A phenylalanine on a strand, next to a helix bearing a leucine and two tyrosines, marks this site on a nucleotidyltransferase domain-containing protein from Marinobacter. The binder is a nanobody. All structures and binding effects here are model predictions, not experimental findings.

Target: MNFGHIIKKMKTEIESCLSGKSNLLAVYGFGSFFRGSNSYSDIDLLVVCRDNSDDALELYYHVLRNLHFKEISTDVPIDITFLSLSEFESQPLRDMAELVPLWRHQ

Starting nanobody: QVQLQESGGGLVQAGGSLRLSCTTSGLSFFSYSLSWFRQAPGEEREFVGAIKRLSGRTDYADSVKGRFTISRDNAKNTFYLQMNSLKTEDTAVYYCAARAGPISRRAEDYQYWGQGTQVTVSS

The two are predicted to dock like this:
């Protein structure tokens, strides 16, 4: 399965998992996997949440429990970075300069 | 407002051990990376190691691997640097720092900083 096909399947699973979650704004990929490296130890996702409302923690655990990307590999852990919009906008994200958009709330 | 405060610095003989603490306040539950940097006189701040607050994943500078361990106690809003087998070249002011997002080894990527605590390793 080539990289482009993997990304399409990831986007489909993210949409299925996160559709209807109004407090979730966007998901990006970053790190060596999304740069196309053959040498990666995990899959890095950035999940952006609108604010620190009471449902934000429940949404974090919802993402952890439901995003598995079974067709990629169950042996490579998924590493979730979960930020509010204000944290995302205020932080210099040089490590994330090459953010790959995977999902955005409409 | 986010605030960080180091404690536990002091004088220790080479081969000894010391534990530093960094108490955090004002951090949301979101994903923060919590890091230790150090700075000797006339030098730039050097990455020592980091821990992701939620997952517990760590990263260490090569110069401290096997000797230093970072841990956290999220219930106390505190993370620690356990320093073992100390050498005179470990002498520095140690700073804790925090950023929203993944671990970075570059000091300029960190938004929040403590005041620093002096560690002096004597021969």
């Amino acid at each position: 399965m080539n990289f482009g096909h993997i990304i399409k399947k990831m986007k489909t699973e993210i949409e299925s998992c996160l559709s209807g979650k109004s407090n979730l704004l966007a998901v990006y990929g970053f790190g060596s996997f999304f740069r196309g490296s053959n040498s990666y130890s995990d899959i890095d996702l950035l999940v952006v949440c609108r604010d620190n409302s009471d449902d934000a923690l429940e949404l974090y655990y919802h993402v952890l429990r439901n995003l598995h990307f079974k067709e990629i590999s169950t042996d490579v852990p998924i590493d979730i970075t979960f930020l509010s919009l204000s944290e995302f906008e205020s932080q210099p994200l040089r490590d994330m300069a090459e953010l790959v958009p995977l999902w955005r709330h409409q | 407002q986010v605030q960080l405060q180091e404690s536990g610095g002091g004088l220790v003989q080479a081969g000894g051990s010391l534990r530093l603490s960094c108490t955090t306040s004002g951090l949301s539950f979101f994903s923060y990376s919590l890091s230790w940097f150090r700075q000797a006189p006339g030098e730039e701040r050097e990455f020592v190691g980091a821990i992701k607050r939620l997952s517990g994943r760590t990263d260490y500078a090569d110069s401290v691997k096997g000797r230093f361990t970072i841990s956290r106690d999220n219930a106390k809003n505190t993370f620690y640097l356990q320093m073992n087998s100390l050498k005179t070249e470990d002498t520095a002011v140690y700073y804790c720092a925090a950023r929203a997002g993944p671990i970075s080894r570059r000091a300029e990527d960190y938004q929040y900083w403590g005041q620093g605590t002096q560690v002096t390793v004597s021969s």

Numbering is sequential along each chain, not an antibody scheme. Edited residues are the binder's, and their contact partners are the target's.

## Variant 1: S28Q, R57T, I103R

S28 in CDR1 hydrogen-bonds to E87, R57 in CDR2 forms salt bridges with D42 and D79, and I103 in CDR3 has no stable partner. The predicted affinity trails that of the starting design. No reliable pose emerges. Losing the positive charge beside two aspartates may contribute.

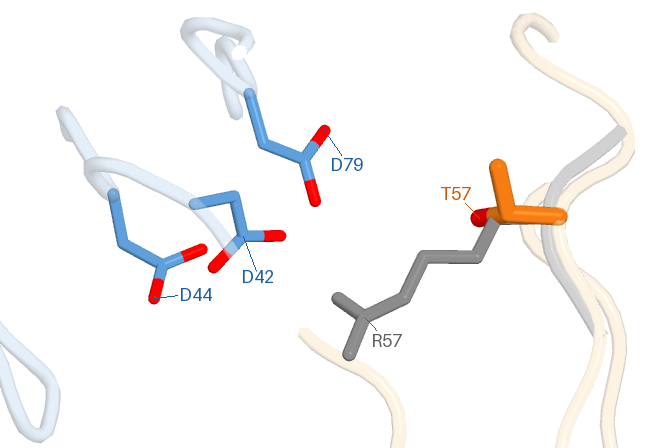
R57T overlaid on the earlier pose near target D42, D44 and D79, with the old side chain gray, the new one orange and target residues blue. Here and below, any dashes link polar atoms that lie close in one sampled model; only those that persist from model to model count as bonds in the text.

## Variant 2: F29R, Y32D

In CDR1, F29 packs against A56, L57 and F82, while Y32 packs and hydrogen-bonds with E87. The modelled interface is likely better, and this becomes the running best. R29 forms a salt bridge with D54 and hydrogen-bonds to the N52 and S53 backbone, whereas D32 only grazes Y60. Binder K52 gains a bond to the I80 backbone, and binder S31 loses its backbone pairing with F82. Arginine plausibly suits this acidic helix end, though neither edit is tested alone.

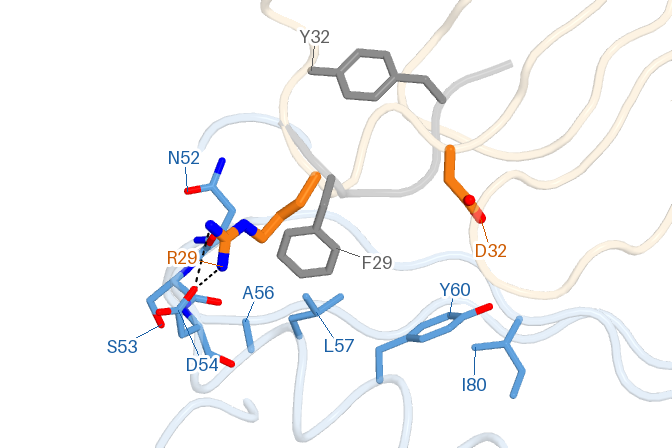
F29R and Y32D with target N52, S53, D54, L57 and Y60.

## Variant 3: F30Q, L54Y, R57Y

Binder F30 nestles among C49, N52, A56, F82, L83 and S84. L54 lies against L57 and Y60, and R57 pairs with D42 and D79. Versus the running best, this variant is predicted to be much the weaker binder. It has no dependable pose, perhaps because it sacrifices both a hydrophobic anchor and a charge.

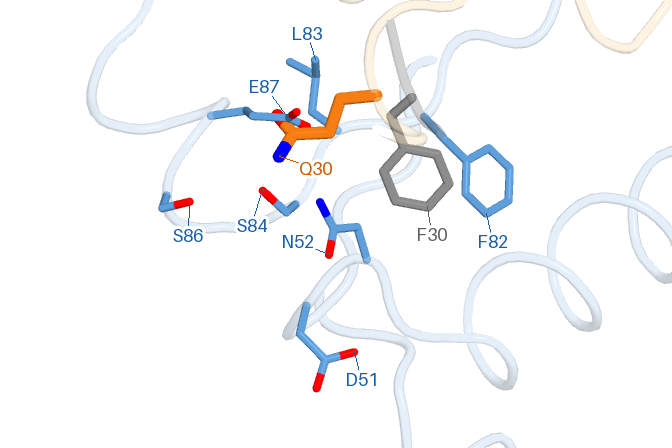
F30Q overlaid on the earlier pose near target N52, F82, L83 and S84.

## Variant 4: R99H

R99 in CDR3 forms a salt bridge with D95. The edit sharply lowers predicted affinity, leaving the placement uncertain. Histidine is shorter and mostly neutral, so it probably cannot maintain that pairing.

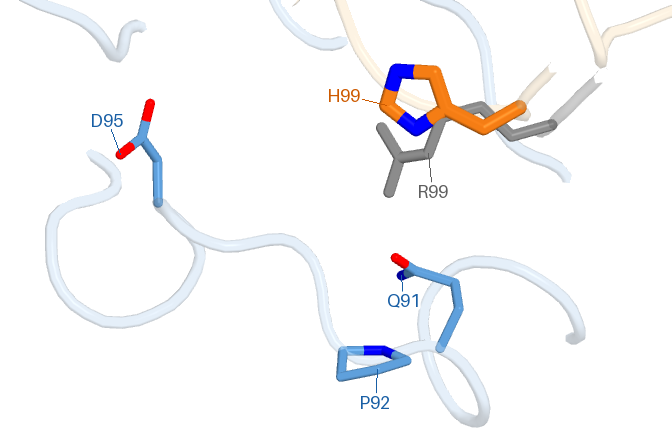
R99H with target Q91, P92 and D95.

## Variant 5: F30W, R57K, S104A

Binder F30 occupies the pocket by F82, R57 pairs with D42 and D79, and S104 brushes D95. The resulting design is expected to bind more tightly and becomes the running best. W30 keeps the old contacts, adds L57, Y60 and E87, and hydrogen-bonds to the D51 backbone. K57 retains both salt bridges, while A104 has no steady partner. The larger ring, with its hydrogen-bond donor, is an appealing explanation, but the three edits share the credit.

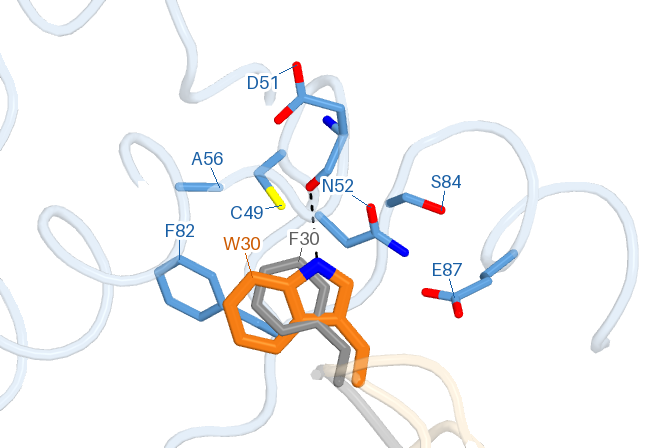
F30W with target C49, D51, N52, A56, F82 and E87.

## Variant 6: W30Q, G101V

W30 fills that pocket, and G101 in CDR3 lightly touches T81 and L83. Computed affinity falls far short of the running best, with no trustworthy pose. Glutamine probably underfills the pocket, and valine may crowd the strand.

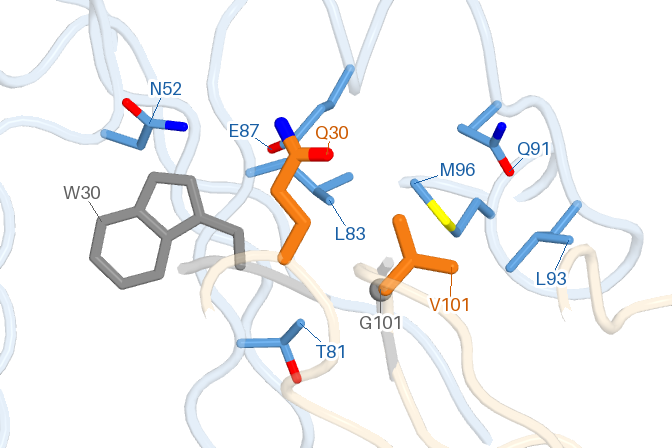
W30Q and G101V overlaid on the earlier pose near target N52, T81, L83 and E87.

## Variant 7: R29F, S33A, Y110L

R29 engages N52, S53, D54 and L57, while S33 and Y110 make no lasting contacts. The predicted interface is far worse. F29 packs on L57 and Y60 without any polar bonds, and binder W30 loses its hold on D51, L57 and E87. This supports a role for arginine at 29, although the other edits could disturb the loops.

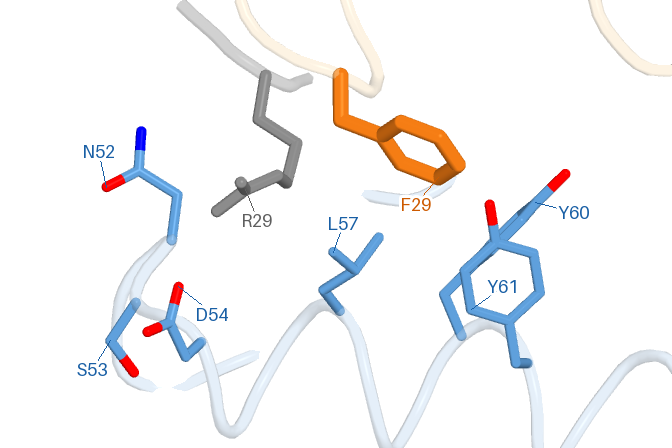
R29F with target N52, S53, D54, L57 and Y60.

## Variant 8: S31A

S31 in CDR1 has no steady target contact at this stage. Versus the running best, S31A is probably the stronger binder in the model, and it is carried forward. Alanine finds no partner either, and binder P102 loses contact with T81. The contacts do not explain the gain.

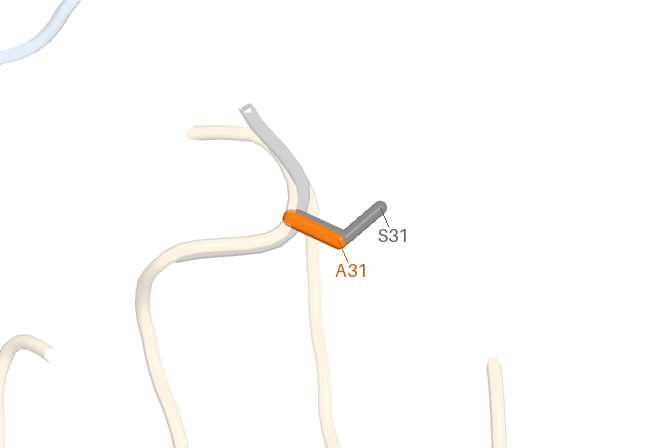
S31A, with no target residue close enough to draw.

## Variant 9: R29Y, W30F, R99G

R29 bonds to N52, S53 and D54, W30 fills the pocket, and R99 now only skims L93. These edits greatly reduce predicted affinity. Y29 touches just L57, binder F30 makes fewer contacts than tryptophan, and G99 has no stable partner. Binder S28 also releases E87. A weakened CDR1 probably outweighs the salt bridge that binder K57 gains with D44.

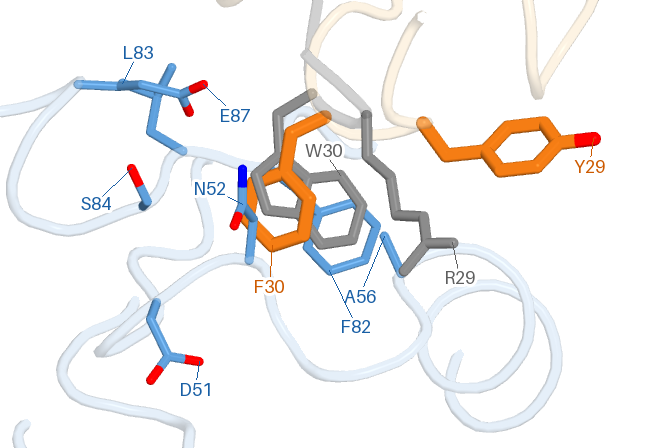
W30F and R29Y with target D51, N52, A56, F82 and E87.

## Variant 10: D109T

D109 in CDR3 makes only glancing contact with R94. The variant is modelled as a far looser binder. T109 grazes L93 instead, which hardly accounts for the drop. The aspartate may help shape CDR3.

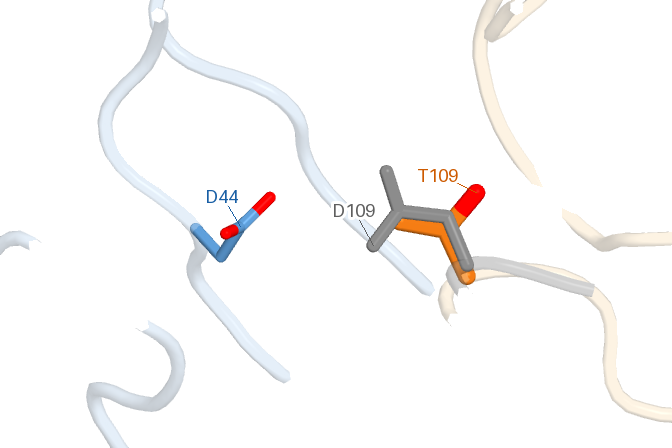
D109T near target D44, with the old binder overlaid on the new pose.

## Variant 11: G101M

G101 sits just within reach of T81 and L83. Predicted affinity lags far behind the running best, and no convincing pose is found. This lone edit suggests that the position lacks room for a large side chain, or needs glycine's backbone freedom.

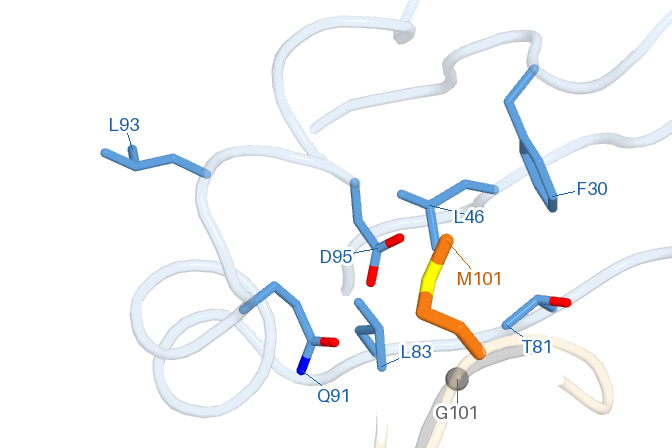
G101M with target F30, T81, L83 and L93.

## Variant 12: S28E, R29Y, R106F

S28 bonds to E87, R29 holds N52, S53 and D54, and R106 packs against the like-charged R94. The computed interface is much poorer. E28 bonds to N52 but puts negative charge near E87, Y29 merely packs on L57 and Y60, and binder W30 loses C49, D51 and L83. F106 still packs on R94, so any relief from repulsion seems swamped by the CDR1 losses.

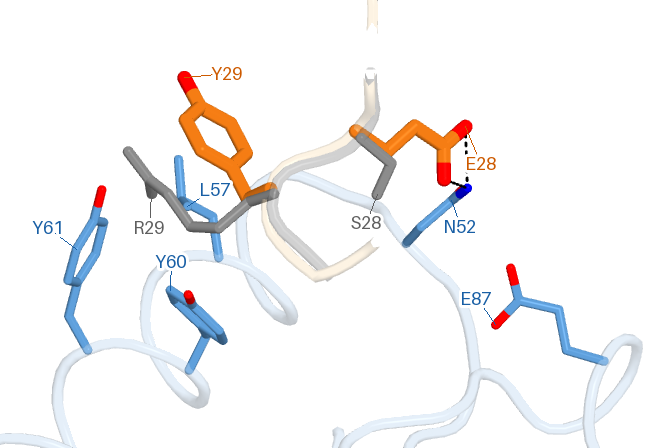
R29Y and S28E near target N52, L57, Y60 and E87, with the old binder overlaid on the new pose.

## Variant 13: S55G, D109G

S55 in CDR2 brushes Y60, and D109 brushes R94. Against the running best, this variant is predicted to bind far more weakly. Its pose is unresolved. Such light contacts explain little, but two new glycines could loosen the loops.

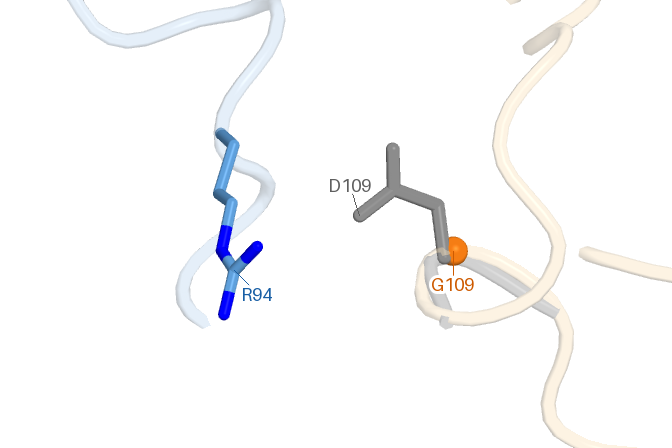
D109G overlaid on the earlier pose near target R94.

## Variant 14: G101H, P102I, I103N

G101 grazes T81 and L83, P102 packs against target F30 and M96, and I103 has no regular partner. The edits cut predicted affinity steeply and leave no credible pose. Replacing both glycine and proline may reshape the CDR3 tip.

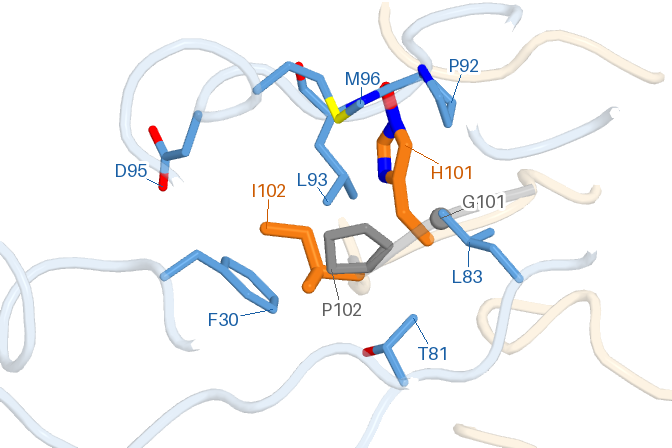
G101H and P102I with target F30, T81, L83 and M96.

## Variant 15: S28A, L54I, G101Q

S28 bonds to E87, L54 packs on L57 and Y60, and G101 skims T81 and L83. The design is expected to be a much looser binder, with no settled placement. Added bulk at 101 could suffice, though alanine also lacks serine's hydroxyl.

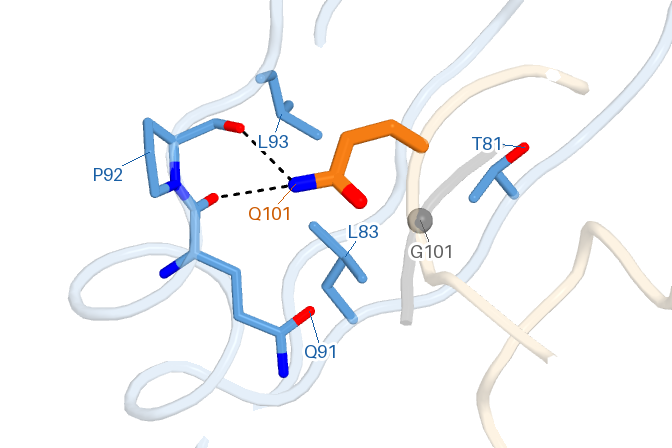
G101Q with target T81, L83, Q91 and L93.

## Variant 16: S28V, P102F

S28 bonds to E87, and P102 rests on target F30 and M96. Modelled affinity is far below the running best, and the pose is unreliable. Valine cannot make serine's hydrogen bond, and phenylalanine may be too large for proline's place.

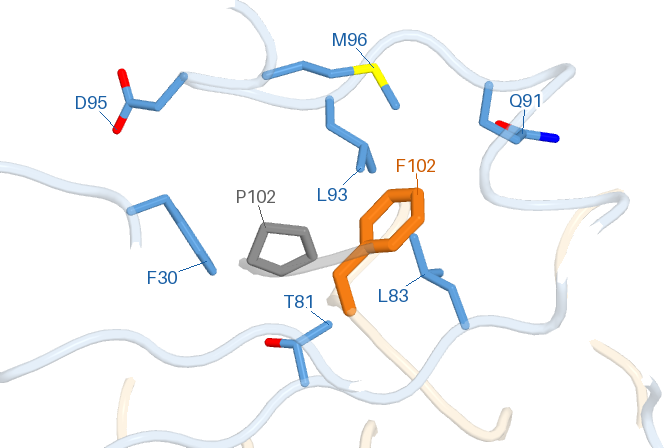
P102F with target F30, L83, L93 and M96.

## Variant 17: S28R, R29G, G101R

S28 bonds to E87, R29 engages N52, S53 and D54, and G101 lies by T81 and L83. The predicted interface is far worse, with no believable pose. Removing the side chain at 29 and crowding 101 could each be responsible.

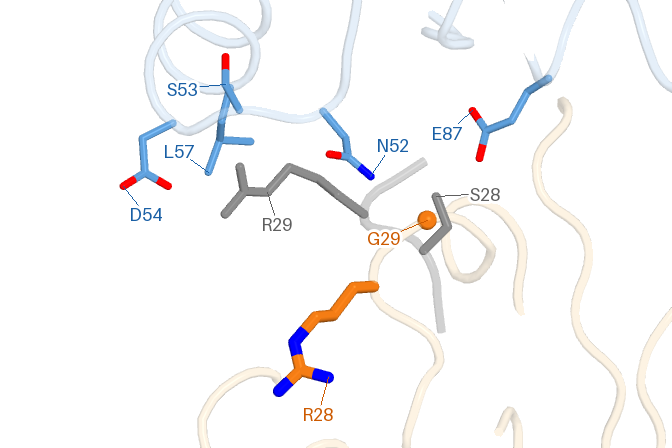
R29G and S28R overlaid on the earlier pose near target N52, S53, D54 and E87.

## What the target wants

The overall best is variant 8, carrying F29R, Y32D, F30W, R57K, S104A and S31A. It is predicted to bind far better than the starting design, with a confidently modelled interface.

Final nanobody: QVQLQESGGGLVQAGGSLRLSCTTSGLSRWADSLSWFRQAPGEEREFVGAIKRLSGKTDYADSVKGRFTISRDNAKNTFYLQMNSLKTEDTAVYYCAARAGPIARRAEDYQYWGQGTQVTVSS

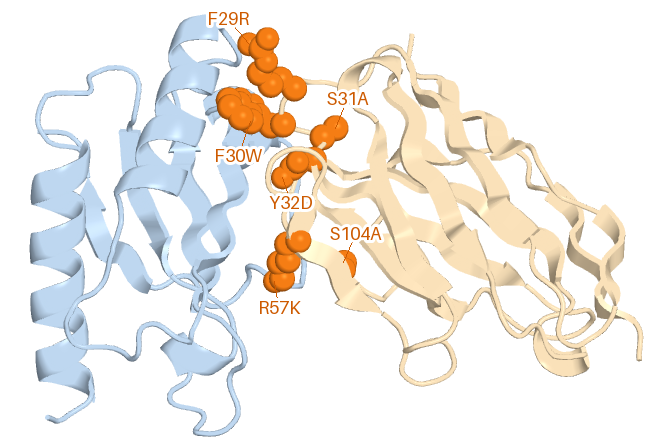
The final complex, with the target pale blue, the binder pale orange and the changed side chains as orange spheres.

In CDR1, the predictions favor tryptophan at 30 to fill the pocket by target F82 and bond to the D51 backbone. Beside it, they favor arginine at 29 for target D54 and the neighboring backbone, and serine at 28 for E87. Alanine is preferred to serine at 31, for unclear reasons.

In CDR2, the favored design presents lysines at 52 and 57 to target D79, with the latter also reaching D42, and leucine at 54 to target L57 and Y60. In CDR3, it keeps glycine at 101 and proline at 102, which packs on target F30 and M96.

The predictions argue against glutamine at 30, aromatics at 29, an acid at 28 and an uncharged residue at 57, though all these come from combined edits. Single edits warn more directly against bulk at 101 and against R99H and D109T, so even binder residues with little target contact deserve caution.